# A minibinder against a Polaromonas YdcH family protein

The starting design is a 94-residue minibinder whose strands lie against a helix and the N-terminal loop of its target, a YdcH family protein from Polaromonas. All structures and binding outcomes described here are computational predictions, not measurements.

Target sequence: MILNHSSPQRLLIQLKIEHADLNALADKAVHAPHIDELLIKRLKKRRLQLRDRISRLETSLMPIEPA

Starting design: SLEDVAARIREVGESFGGTVRAKIYRIPADGGRLHPALKVEIKIRNPSEAEIRELMRVFNKLARELKREFRLKDAEPLFTLVGDDLEISIIVLQ

The predicted pose of the binder on its target:
Amino acid sequence: MILNHSSPQRLLIQLKIEHADLNALADKAVHAPHIDELLIKRLKKRRLQLRDRISRLETSLMPIEPA
Amino acid sequence: SLEDVAARIREVGESFGGTVRAKIYRIPADGGRLHPALKVEIKIRNPSEAEIRELMRVFNKLARELKREFRLKDAEPLFTLVGDDLEISIIVLQ
Repeated sequence: MILNHSSPQRLLIQLKIEHADLNALADKAVHAPHIDELLIKRLKKRRLQLRDRISRLETSLMPIEPA
Repeated sequence: SLEDVAARIREVGESFGGTVRAKIYRIPADGGRLHPALKVEIKIRNPSEAEIRELMRVFNKLARELKREFRLKDAEPLFTLVGDDLEISIIVLQ
């Protein structure tokens, strides 16, 4: 149970950290001496889901300087 | 440095009997460049309601002080109850 309110900026950084952890796990799994294809598929799926969440949150937090 | 920030947070967390984990990540930031980010997690076992209030006060104050002292972009703590334990997650971006 979360006890305080977390800013969207903090959530974005947290999601990027989680994405970095998933990248490291996927790299490790691909280079393992014993390949676990189900693990790799799950990691790639979670990574894609996180990337989509990050992209949506970044869009909602766009700076005043639109393109 | 982020190592100095981590050391300061660790000292305070351990003074309350907390278990502290700290890790520096490189994450995409402004312009797609990789920037260092520090994640510090503190776990305090079975604190009382009064202890939770004091911990929240202390770590919110610490975060404001560190943000000022190290000119951090973000140091906002998140407080989560997991079972009977308090988990404090501080994410620092410089």

Binder strand 3 pairs with the target's loop through backbone hydrogen bonds, F79 to L3 and L81 to M1. Along the target's helix, binder Y25, I27, I91 and L93 cover I13 and I17, while binder K23 forms a salt bridge with D21. Each mutant is made from, and compared with, the best design so far.

## E to K at position 3

Binder E3, in helix 1, has no lasting contact with the target. The substitution is predicted to be neutral. Lysine makes no contact either.

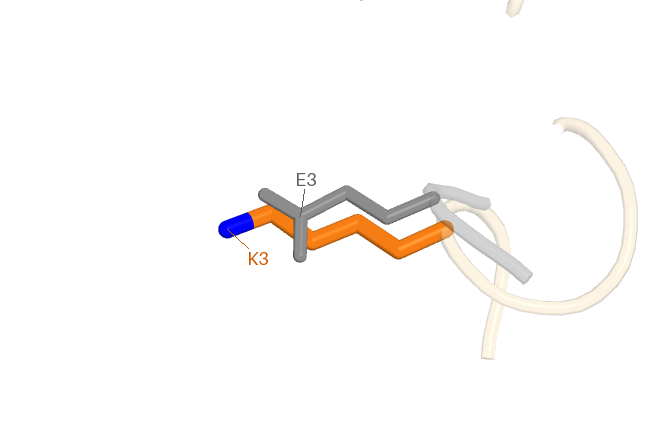
E to K at position 3, with no target residue near enough to draw; close-ups show the old side chain in gray, the new in orange and target residues in blue. The close-ups each come from a single predicted structure, whose polar contacts are dashed; a bond that most other predictions lack is treated as absent in the text.

## L to H at position 78

Binder L78, in strand 3, rests against target I2 and R10. Histidine is expected to reduce affinity. It keeps R10 but trades I2 for S6, and binder E76 loses several contacts. A polar ring may suit the hydrophobic I2 less well than leucine does.

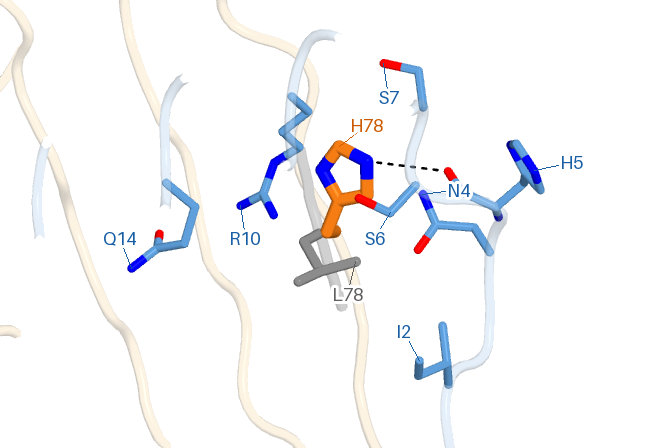
L to H at position 78, with target residues including I2, S6 and R10.

## L to Y at position 78

Tyrosine replaces the same leucine beside target I2 and R10. This mutant is predicted to bind worse. The ring retains both partners and adds N4, H5 and S6, while binder E76 loses its hydrogen bonds to target S7. Together with histidine, this suggests that rings fit here poorly, however much they touch.

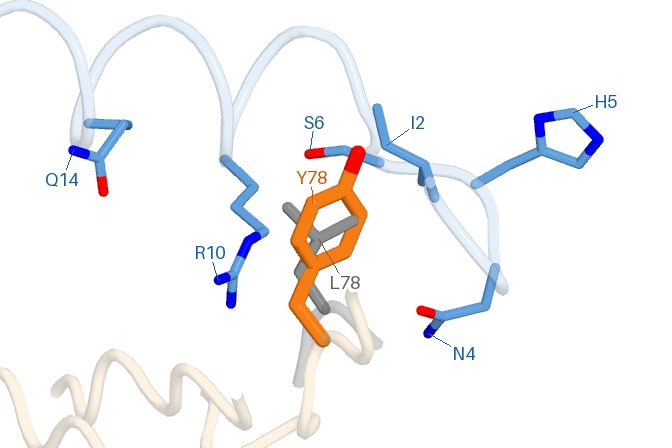
L to Y at position 78, with target I2, N4, H5, S6 and R10.

## P to R at position 28

The backbone of binder P28, in strand 1, hydrogen-bonds to target K16. The calculation shows no clear preference. Arginine keeps this bond, which needs no particular side chain. Binder E76 loses its bonds to target S7 here too, so they appear dispensable.

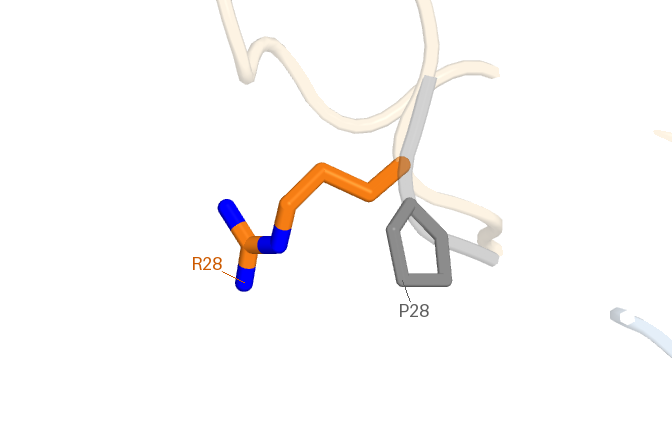
P to R at position 28, with no target residue near enough to draw.

## Y to R at position 25

Binder Y25, in strand 1, lies against target I17 and D21 and hydrogen-bonds to D21. Arginine is expected to hurt. It forms a salt bridge with D21 and touches A20, but leaves I17. Binder K39 and I91 also lose I17, though A37 gains it. The salt bridge probably cannot make up for poorer hydrophobic cover.

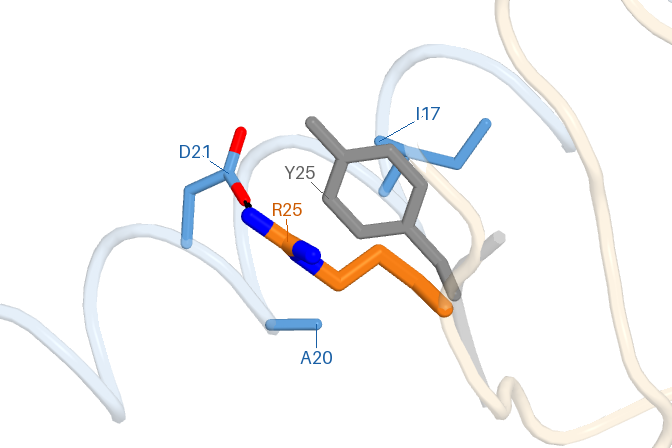
Y to R at position 25, with target I17, A20 and D21.

## L to F at position 81

Binder L81, in strand 3, pairs its backbone with target M1 and touches L3. Phenylalanine is predicted to be deleterious. Both interactions disappear, as do several made by binder E76. The larger ring may prevent the backbones from lining up.

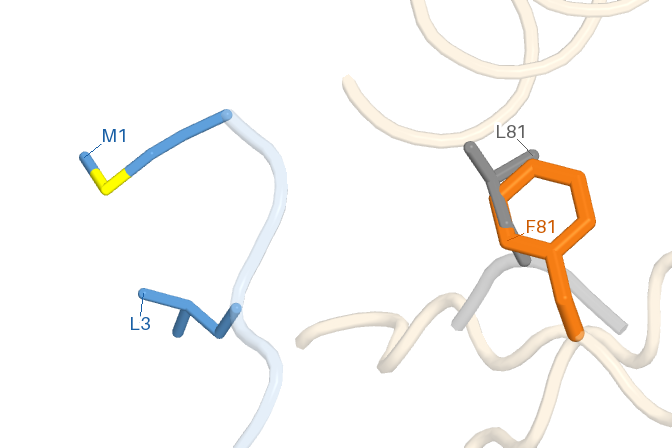
L to F at position 81, with target M1 and L3.

## E to D at position 76

Binder E76, in strand 3, hydrogen-bonds to target S7 and meets R10 through both packing and a backbone hydrogen bond. Predicted affinity is essentially unchanged. The shorter aspartate keeps only the backbone bond, and binder L78 also loses R10, so glutamate's reach seems to add little.

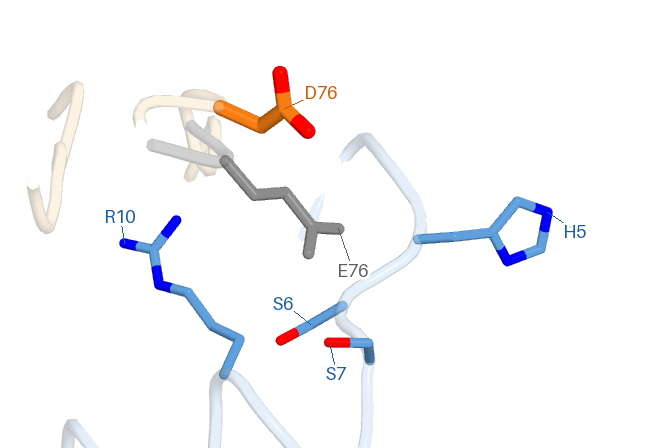
E to D at position 76, with target H5, S6, S7 and R10.

## S to Y at position 89

Binder S89, in strand 4, hydrogen-bonds to target R10. Tyrosine is disfavored by the calculation. It makes no stable contact, binder L78 loses R10 and binder E76 loses S7, although binder T80 gains a bond to target M1. The ring is probably too bulky here.

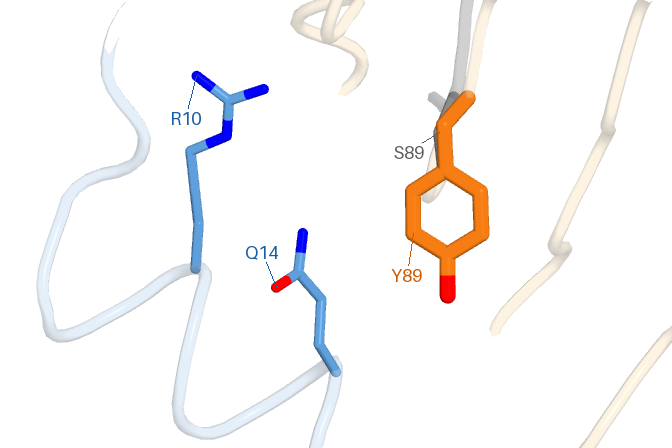
S to Y at position 89, with target R10 and Q14.

## I to T at position 91

Binder I91, in strand 4, sits against target R10, I13, Q14 and I17. Threonine is expected to reduce affinity. It only grazes the last three, and binder E76 and L78 lose contacts too. A smaller, polar side chain likely leaves this largely hydrophobic patch underfilled.

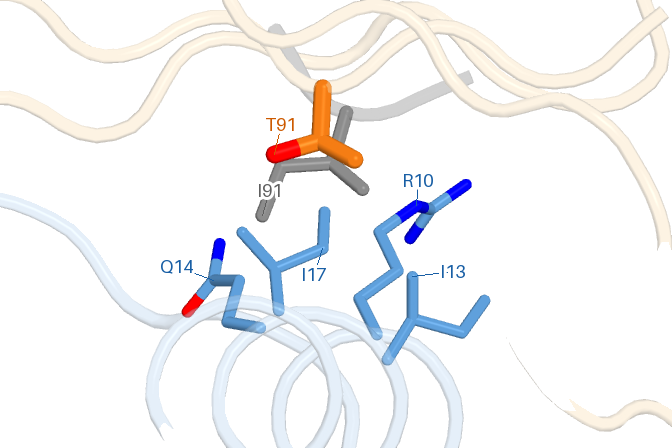
I to T at position 91, with target R10, I13, Q14 and I17.

## I to Q at position 52

Binder I52, in helix 2, brushes target L3. Glutamine is predicted to be neutral. Its contact is equally faint, suggesting a peripheral position.

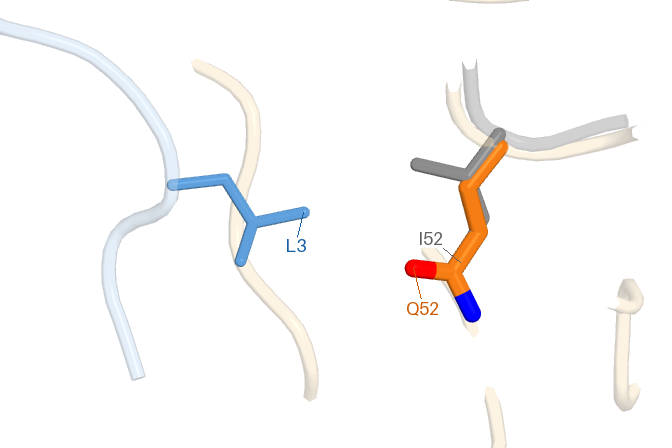
I to Q at position 52, with target L3.

## A to M at position 29

Binder A29, in strand 1, makes marginal contact with target K16. Methionine is expected to enhance affinity, and this mutant becomes the best design so far. The longer side chain lightly touches target I13 as well as K16. It may extend the hydrophobic cover of the helix, though such faint contacts explain little.

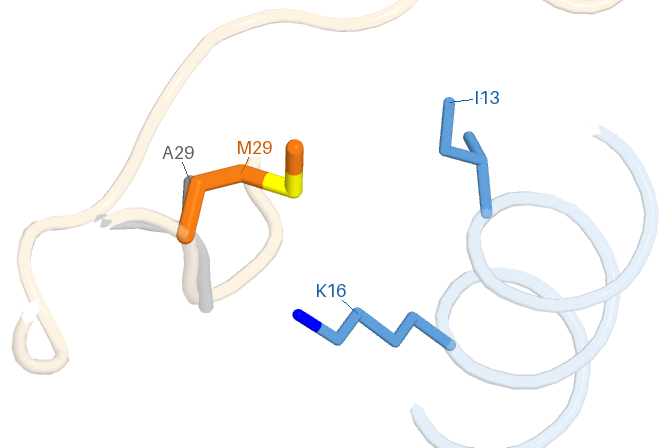
A to M at position 29, with target I13 and K16.

## L to E at position 86

Binder L86, in strand 4, just reaches target L3. Glutamate is expected neither to help nor to hurt. It grazes L3 in the same way, probably too loosely for the charge to matter.

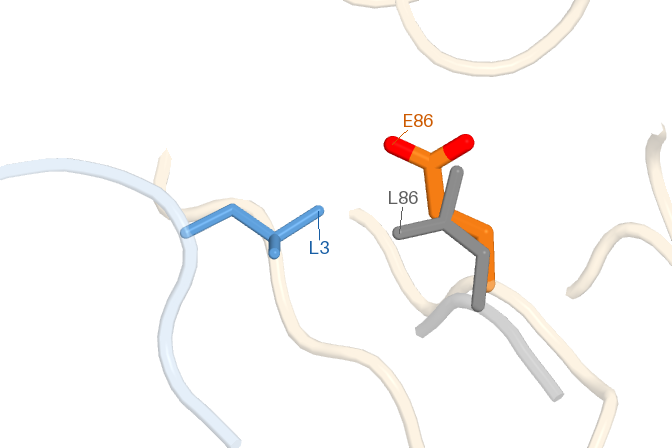
L to E at position 86, with target L3.

## S to T at position 89

Threonine replaces the binder serine that hydrogen-bonds to target R10. The mutant is predicted to bind about as well. The bonds give way to a slight touch, binder L78 loses R10, and binder I91 loses R10 and I13. Tyrosine's penalty therefore more likely reflects size than lost hydrogen bonds.

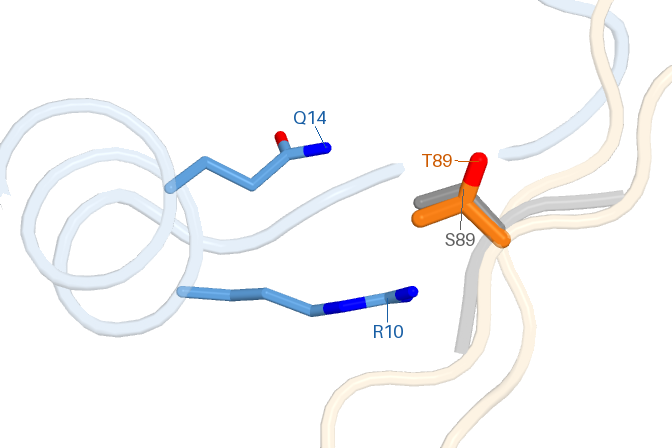
S to T at position 89, with target R10 and Q14.

## D to L at position 74

Binder D74, in strand 3, is only loosely in touch with target R10. Leucine is predicted to be beneficial and joins M29 in the best design so far. It settles against R10, although binder I91 loses target I17. Arginine has a nonpolar stem as well as a charged tip, and covering that stem may be worth more than a loosely placed opposite charge.

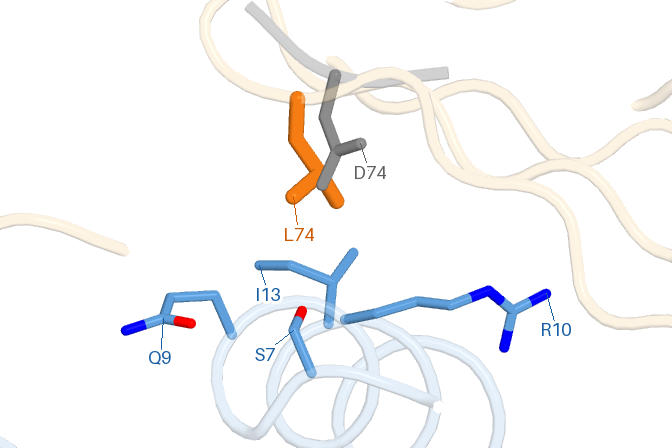
D to L at position 74, with target S7, Q9, R10 and I13.

## A to I at position 75

Binder A75, in strand 3, does not engage the target. Isoleucine leaves predicted affinity about the same. It makes no contact itself, but binder L74 shifts from target R10 to Q9 and I13, and binder M29 loses I13. These changes may offset one another.

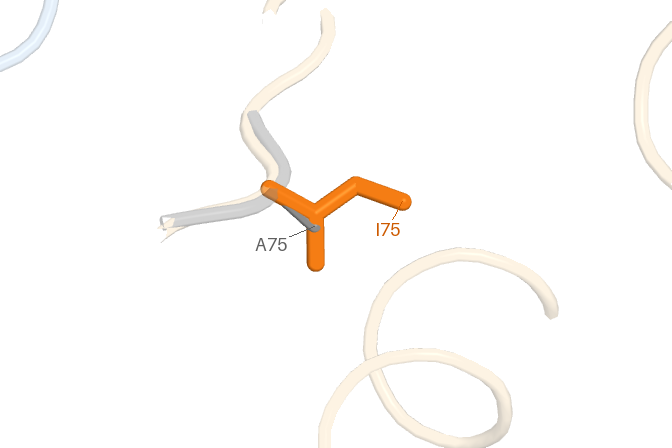
A to I at position 75, with no target residue near enough to draw.

## L to A at position 55

Binder L55, in helix 2, lies outside the interface. The calculation is indifferent to alanine, which also stays clear of the target.

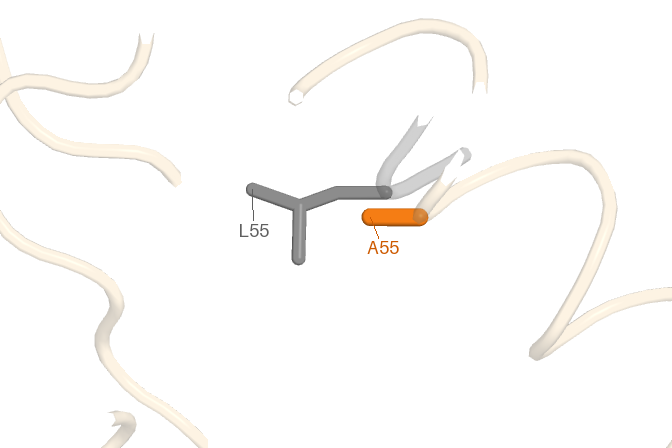
L to A at position 55, with no target residue near enough to draw.

## E to K at position 3, alongside M29 and L74

Binder E3 still has no partner on the target. Lysine is again predicted to be neutral and again finds no contact.

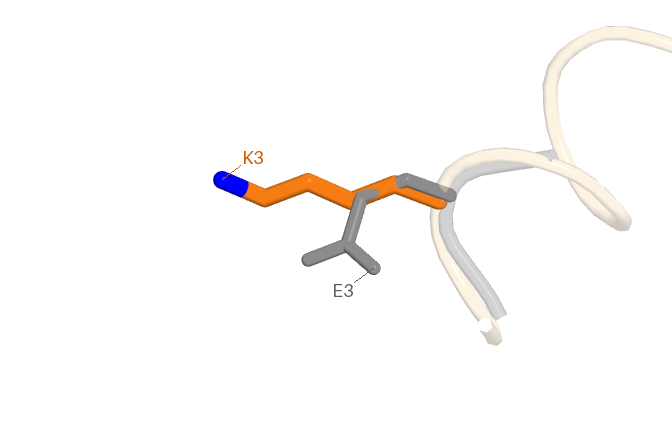
E to K at position 3, with no target residue near enough to draw.

## E to R at position 54

Binder E54, in helix 2, has no persistent target contact. Reversing its charge is expected to make little difference. Arginine likewise remains outside the interface.

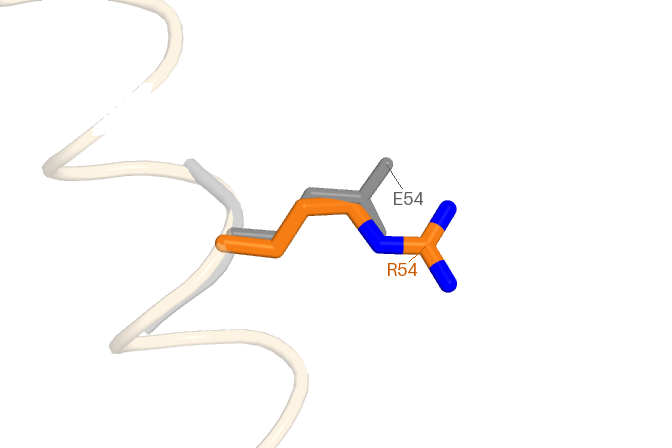
E to R at position 54, with no target residue near enough to draw.

## K to Q at position 39

Binder K39, in strand 2, leans on target I17. The mutant is predicted to bind similarly. Glutamine keeps that contact and adds a hydrogen bond to Q14, which may gain little over bonding to water.

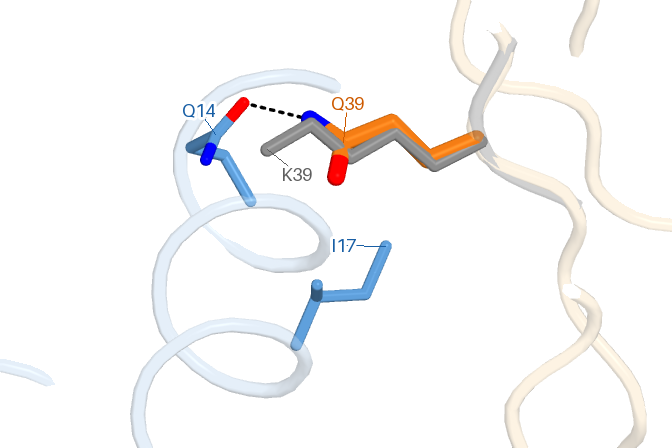
K to Q at position 39, with target Q14 and I17.

## The final design

The best design overall carries just A to M at position 29 and D to L at position 74. It is predicted to bind far better than the starting design, with a confidently modelled interface in which binder M29 lies against target I13 and K16, and binder L74 against R10.

Final design: SLEDVAARIREVGESFGGTVRAKIYRIPMDGGRLHPALKVEIKIRNPSEAEIRELMRVFNKLARELKREFRLKLAEPLFTLVGDDLEISIIVLQ

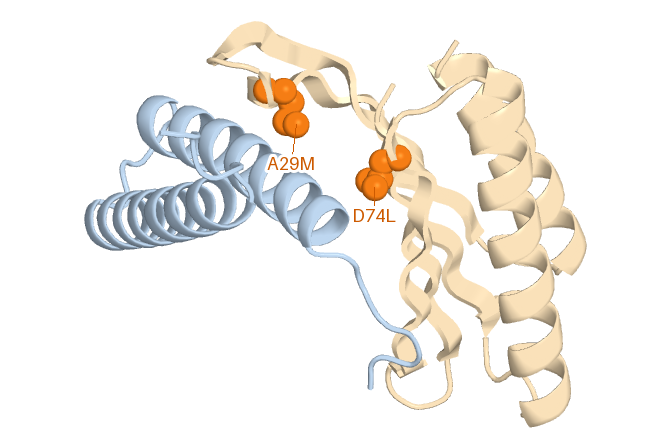
The final complex, with the target in pale blue, the binder in pale orange and the substituted side chains as orange spheres.

## What this target wants

The predictions favor hydrophobic cover along the target's helix, from the stem of R10 across I13 to I17. On the binder, that means tyrosine at 25 and isoleucine at 91, extended at the edges by methionine at 29 and leucine at 74. Binder I27 and L93 share this surface but are untested.

At the target's N-terminal loop, the calculations favor keeping the backbone pairing through binder positions 79 and 81, with leucine at 78 and 81. Position 89 suits a small residue, serine or threonine.

They disfavor rings at 78, 81 and 89, arginine at 25 and threonine at 91. Adding a hydrogen bond at 39 or reversing charges outside the interface brings no predicted gain.